User: The target is the cytotoxic translational repressor of a toxin-antitoxin stability system from Pseudomonadota: MSKNTIEWKLKALKQVKKFPLKSKEKIFSGVESLYDWPSCKDVKKLQNREGYRLRVGQYRVFFDVNQGKINIITIEEVKKRDSKTY

The starting design is a 74-residue minibinder: NPELRRLERMAKQAVREGEQALKRGDKARAKRIQLYVLDLLVEADDDYGAGQDDPIMQVMLAELPRLKAMIRAN

Modelled complex:
Amino acid sequence: MSKNTIEWKLKALKQVKKFPLKSKEKIFSGVESLYDWPSCKDVKKLQNREGYRLRVGQYRVFFDVNQGKINIITIEEVKKRDSKTY
Amino acid sequence: NPELRRLERMAKQAVREGEQALKRGDKARAKRIQLYVLDLLVEADDDYGAGQDDPIMQVMLAELPRLKAMIRAN
């Protein structure tokens, strides 16, 4: 059974910093499900770009996975869905 | 840069405080400390120019997954 670790890019942390406190808490908590990747829910592989997207409420967490004996999950971006589309 | 080293020390100290809070069963405080560490990381970049590849920033970035692992284990 592969073991997962989660790392954060500074860019993603700066994006999270701008969100309300409750949203920050929800995002940090929701990212925990990636310790169970690929078995976790609310993840989709992106069609037109590299990586994956985890849904946490109104937010989307974009991440890459470097698979090996230990899977390294890197959080690349965190965006609010409503602010980007209609 | 002594300011960046101060922020690094503050991040490490915050994680130690988080560990102690978890030993007391205070998971909520440990989660608030994650937000404090986030603030320190952003300050290191915004105020002192420590970007993604800065060695001190890399040490500080590692503090979040360390604290997360402790929260998850408790």

Where do they meet?

Expert: The site covers the target's I6 to W8 strand, loop residue K9 and helical residues between L10 and Y35. It mixes hydrophobic side chains, such as L10, L13 and F28, with charged ones, such as K14, K17 and E32. The binder faces it with helices 2 and 3 and the loop between them.

All structures and binding outcomes here come from computation, not measurement. Each trial is compared with the reference, the best design so far.

User: What does the swap R72A do?

Expert: The binder's R72, in helix 3, rests against target Y35 and forms a salt bridge with target D36. The swap ranks worse, so the start remains the reference. No reliable pose emerges, but losing those contacts may loosen this end of the interface.

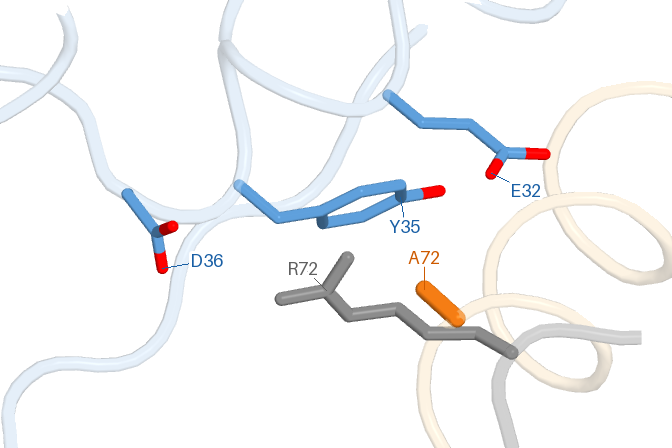
R72A beside target E32, Y35 and D36, with the old side chain gray, the new one orange and target residues blue. Each close-up shows one of several predicted models, with close polar atoms joined by dashes; only those that persist from model to model count as bonds in the text.

User: And D45E?

Expert: In binder helix 2, D45 touches target L10 and pairs with the charge of K14. The predicted effect is negative, and D45 stays. The variant cannot be placed with confidence. Since the charge is unchanged, glutamate's extra length may be what fits poorly.

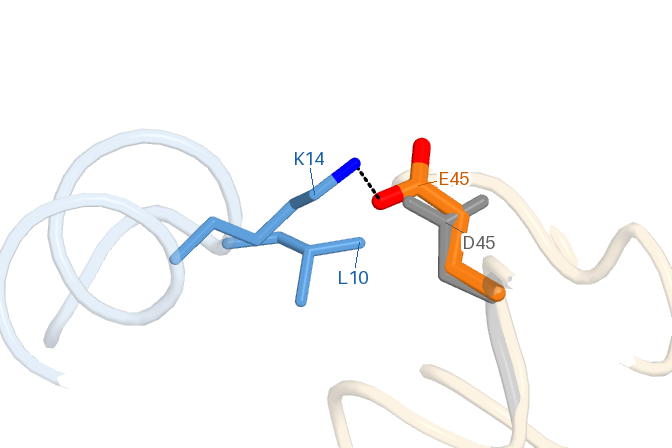
D45E with target L10 and K14.

User: How about P65D?

Expert: The binder's P65, in helix 3, only grazes target I6. This swap ranks better and enters the reference. Aspartate lightly touches target I6, E7 and W8. Nearby, binder K68 gains contact with target W8, while losing its packing on E32 and its hydrogen bond to the F28 backbone. Proline lacks the amide hydrogen that helices use, so removing it may let helix 3 settle more comfortably.

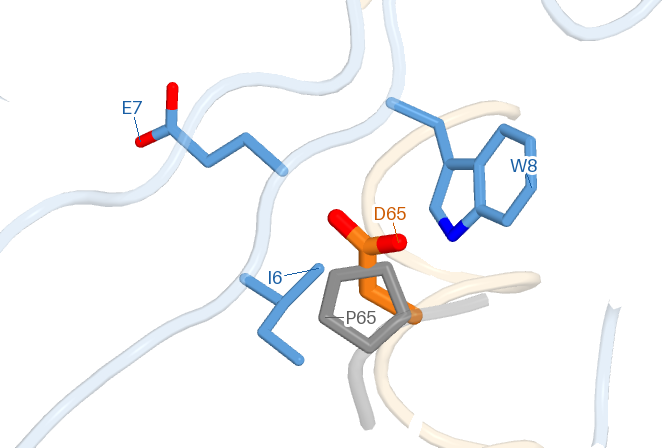
P65D with target I6, E7 and W8.

User: What happens with D39Q and V42D together?

Expert: Both sit in binder helix 2, where D39 forms a salt bridge with target K17 and V42 lies against target K14 and K17. The pair is strongly disfavored by the calculation and is dropped, with no dependable pose. Valine probably suits the lysines' hydrocarbon stems better than aspartate does, though this trial cannot separate the two swaps.

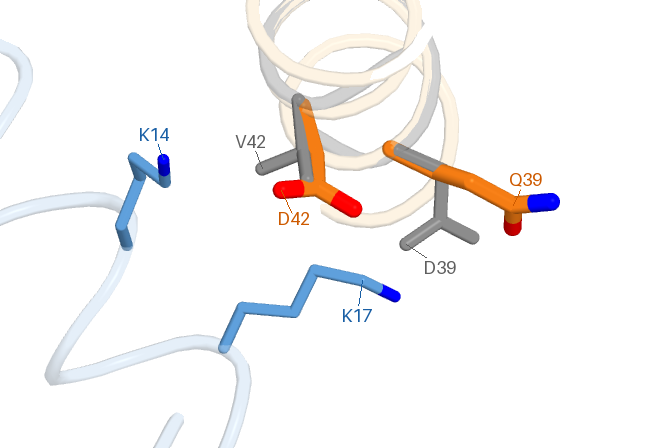
D39Q and V42D laid onto the reference pose, with target K14 and K17.

User: What about D39S alone?

Expert: This removes the binder carboxylate that pairs with target K17. The ranking is about the same, and the reference keeps D39. Serine only brushes K17, which suggests that the salt bridge adds little, perhaps because water competes for both charges.

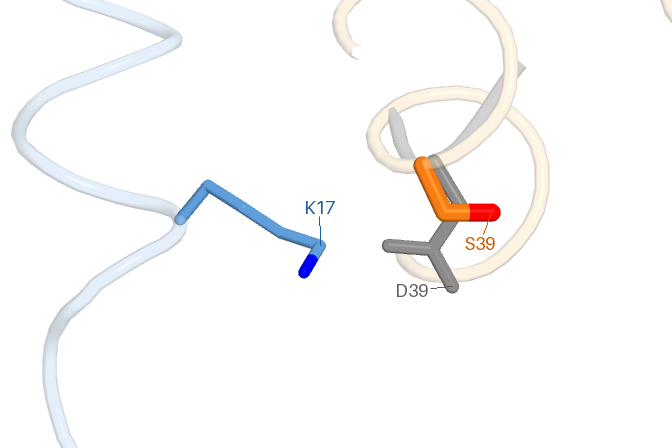
D39S with target K17.

User: How does L38F fare?

Expert: The binder's L38, in helix 2, nestles among target L13, K17 and F28. Phenylalanine is predicted to impair binding severely, so leucine stays. There is no trustworthy pose to inspect, but the rigid ring may be too bulky for this space.

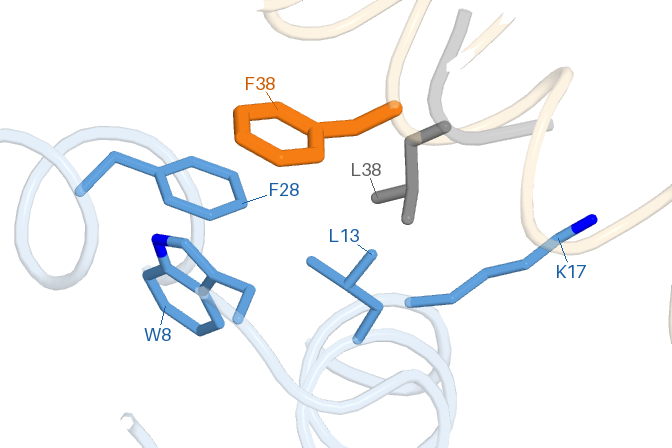
L38F with target W8, L13, K17 and F28.

User: And D39E?

Expert: The contact at stake is again the salt bridge from binder D39 to target K17. The predicted effect is neutral, leaving the reference as it is. Glutamate keeps the bridge and adds packing against K17 for no evident gain, so this position seems tolerant.

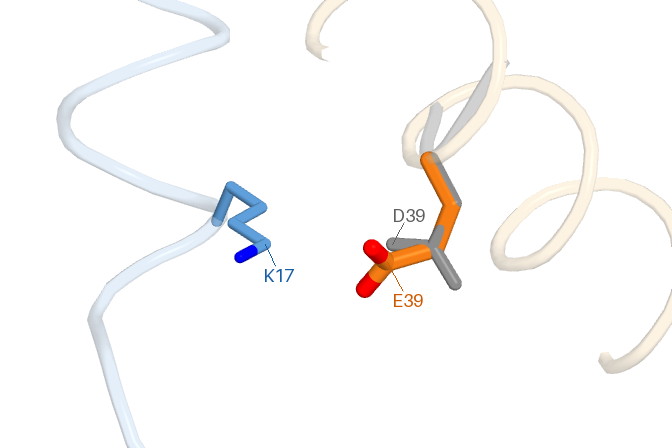
D39E with target K17.

User: What does L38I do?

Expert: It reshapes the binder leucine that contacts target L13, K17 and F28. The variant ranks about level and is not carried forward. Isoleucine still reaches L13 and F28 but not K17. Binder L35 also loses its packing on target K24, as does binder K68 on target F28. An aliphatic side chain of this size covering L13 and F28 may be enough.

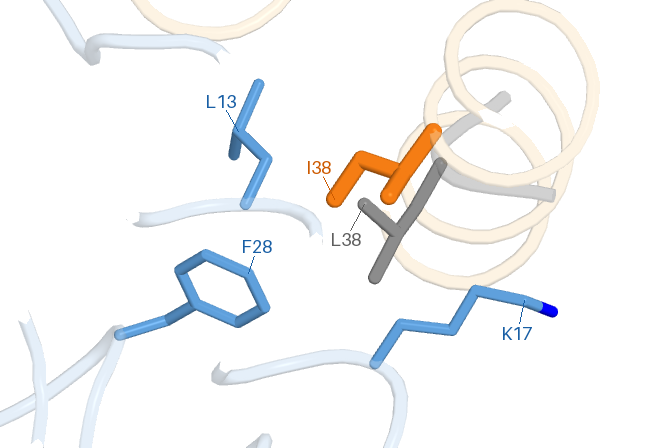
L38I with target L13, K17 and F28.

User: What about L41I with D65I?

Expert: Binder L41, in helix 2, just reaches target L13, while binder D65 skims target I6, E7 and W8. The pair outperforms the reference in silico, and both swaps are kept. I41 now packs against L13, whereas I65 makes only glancing contact with I6 and W8. Closer hydrophobic packing on L13 is a plausible cause, but neither swap is isolated here.

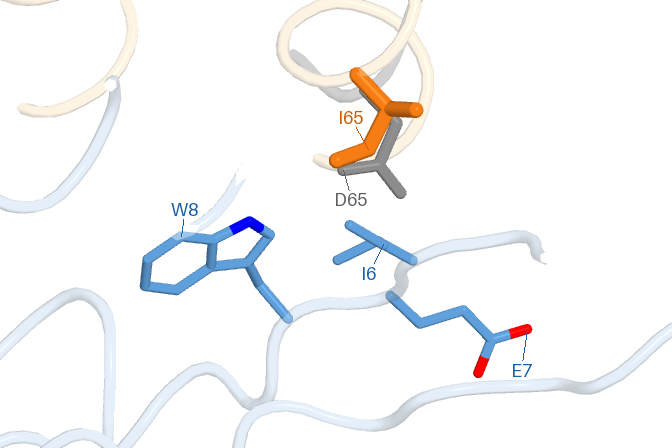
D65I with target I6, E7 and W8.

User: And I41K?

Expert: The binder's I41 sits against target L13. Lysine ranks far worse, so I41 remains. The calculation finds no convincing pose, possibly because a charge beside that leucine would have to shed water without gaining a partner.

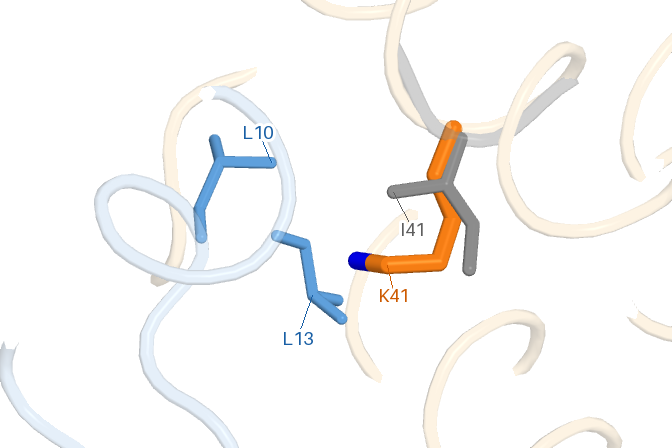
I41K laid onto the reference pose, with target L10 and L13.

User: What does R72A do in the current reference?

Expert: Here binder R72 forms a salt bridge with target E32, and both packs against and hydrogen bonds to target Y35. The swap is predicted to improve binding greatly and is adopted. Alanine lies against E32 and Y35, and binder I65 gains packing on target E7. A small side chain may let helix 3 sit closer.

The same swap ranks worse in the starting design, which differs only at binder positions 41 and 65. Its effect therefore depends on one or both, perhaps through how the helix is seated.

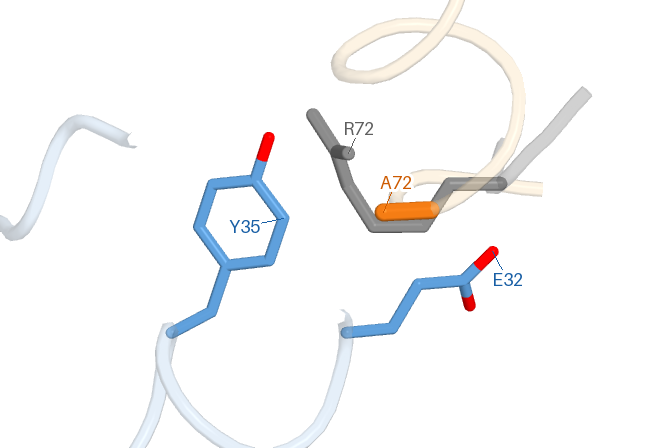
R72A with target E32 and Y35.

User: What if I65D brings the aspartate back?

Expert: Binder I65 now leans on target E7. Aspartate is favored by the calculation and joins the reference. It keeps the E7 contact and adds a hydrogen bond to the backbone of target W8, which isoleucine's side chain cannot make. That bond probably explains the gain.

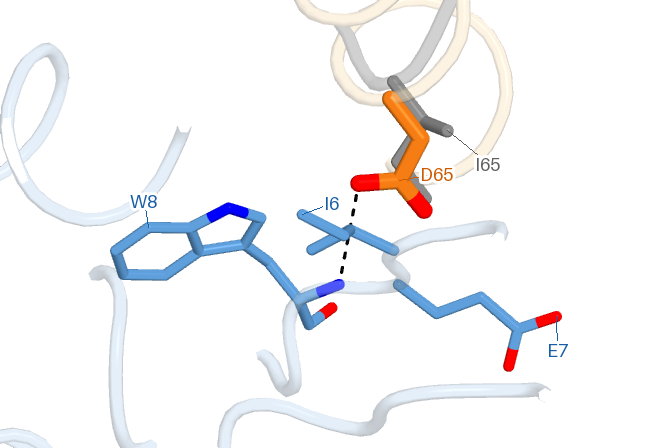
I65D with target I6, E7 and W8.

User: How do Q52F and M57S fare together?

Expert: The binder's loop residue Q52 touches target K9 and hydrogen bonds to the L10 backbone, while binder M57, in helix 3, packs against L10. This variant underperforms by a wide margin in silico and is discarded. It has no reliable pose. Phenylalanine cannot make that hydrogen bond and serine offers little hydrophobic surface, so either swap or both could be responsible.

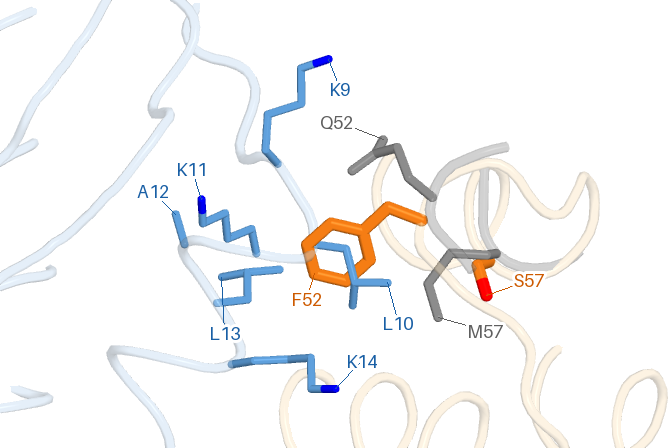
Q52F and M57S laid onto the reference pose, with target residues K9 through K14.

User: What about D45S?

Expert: Binder D45 contacts target L10 and K14, forming a salt bridge with the latter. The ranking hardly moves, and D45 is retained. Serine touches both residues and replaces the bridge with a hydrogen bond. Taken with D45E, this suggests that a short polar side chain matters more than charge.

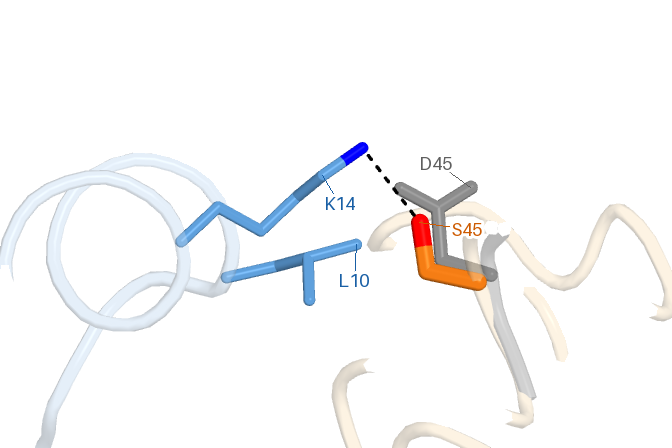
D45S with target L10 and K14.

User: And D65M?

Expert: The binder's D65 rests on target E7 and hydrogen bonds to the W8 backbone. Methionine is disfavored by the calculation, so the reference stands. It packs against E7 and W8 but loses the hydrogen bond, and the added packing apparently does not compensate.

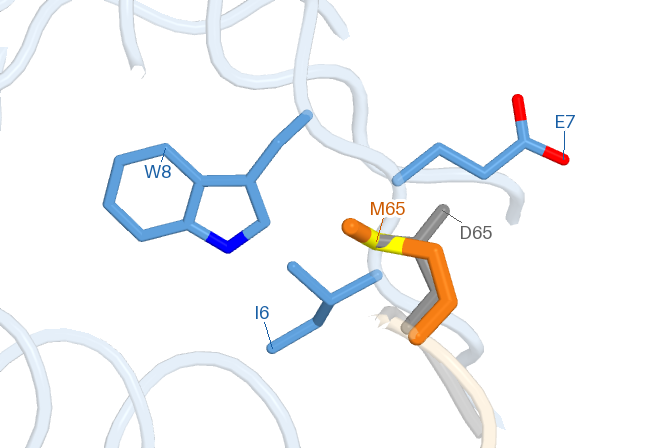
D65M with target I6, E7 and W8.

User: What happens when D45S is combined with V59T?

Expert: Binder D45 has its contacts with target L10 and K14, while binder V59, in helix 3, has no consistent target contact. Predicted binding is essentially unchanged, and neither swap is kept. S45 again touches both residues and hydrogen bonds to K14. T59 makes no steady contact either, which may be why it is tolerated.

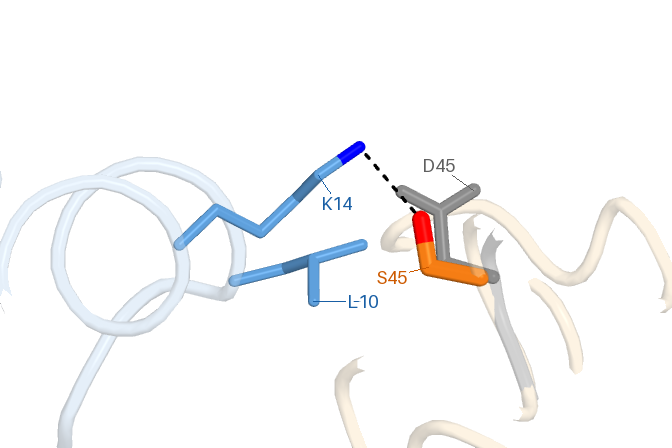
The D45S swap beside target L10 and K14.

User: Which design is best overall?

Expert: The one carrying L41I, P65D and R72A ranks far better than the start and has a confidently predicted interface: NPELRRLERMAKQAVREGEQALKRGDKARAKRIQLYVLDLIVEADDDYGAGQDDPIMQVMLAELDRLKAMIAAN

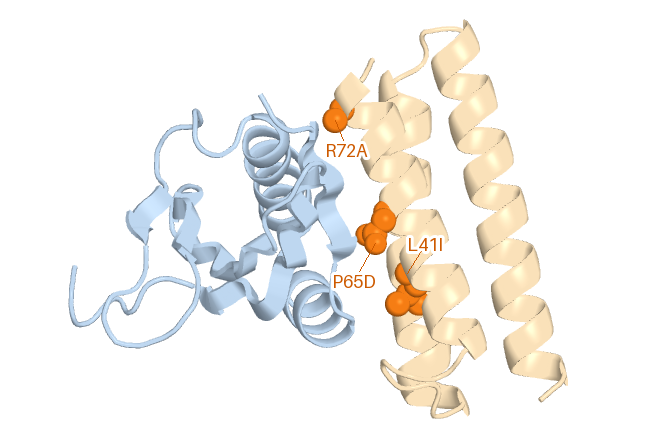
The whole final complex, with the target pale blue, the binder pale orange and side chains that differ from the start as orange spheres.

User: What does this target want from a binder?

Expert: The predictions favor aliphatic side chains on binder helix 2: leucine or isoleucine at 38 against target L13 and F28, and isoleucine at 41 against L13. Valine at 42 lies along target K14 and K17. Binder Q52 and M57 hold target L10 through a backbone hydrogen bond and hydrophobic packing, though the evidence for 42, 52 and 57 comes from paired swaps. Binder Q34, L35, D46, L64 and K68 also make modelled contacts, but no trial varies them.

On helix 3, the calculation prefers aspartate at 65, reaching the target's W8 backbone, together with alanine at 72 against target E32 and Y35. The alanine's benefit depends on the rest of the design. The salt bridges from binder positions 39 and 45 each appear dispensable, since serine ranks about the same at either.

The predictions argue against phenylalanine at 38, lysine at 41, glutamate at 45 and proline or methionine at 65, as well as D39Q with V42D and Q52F with M57S.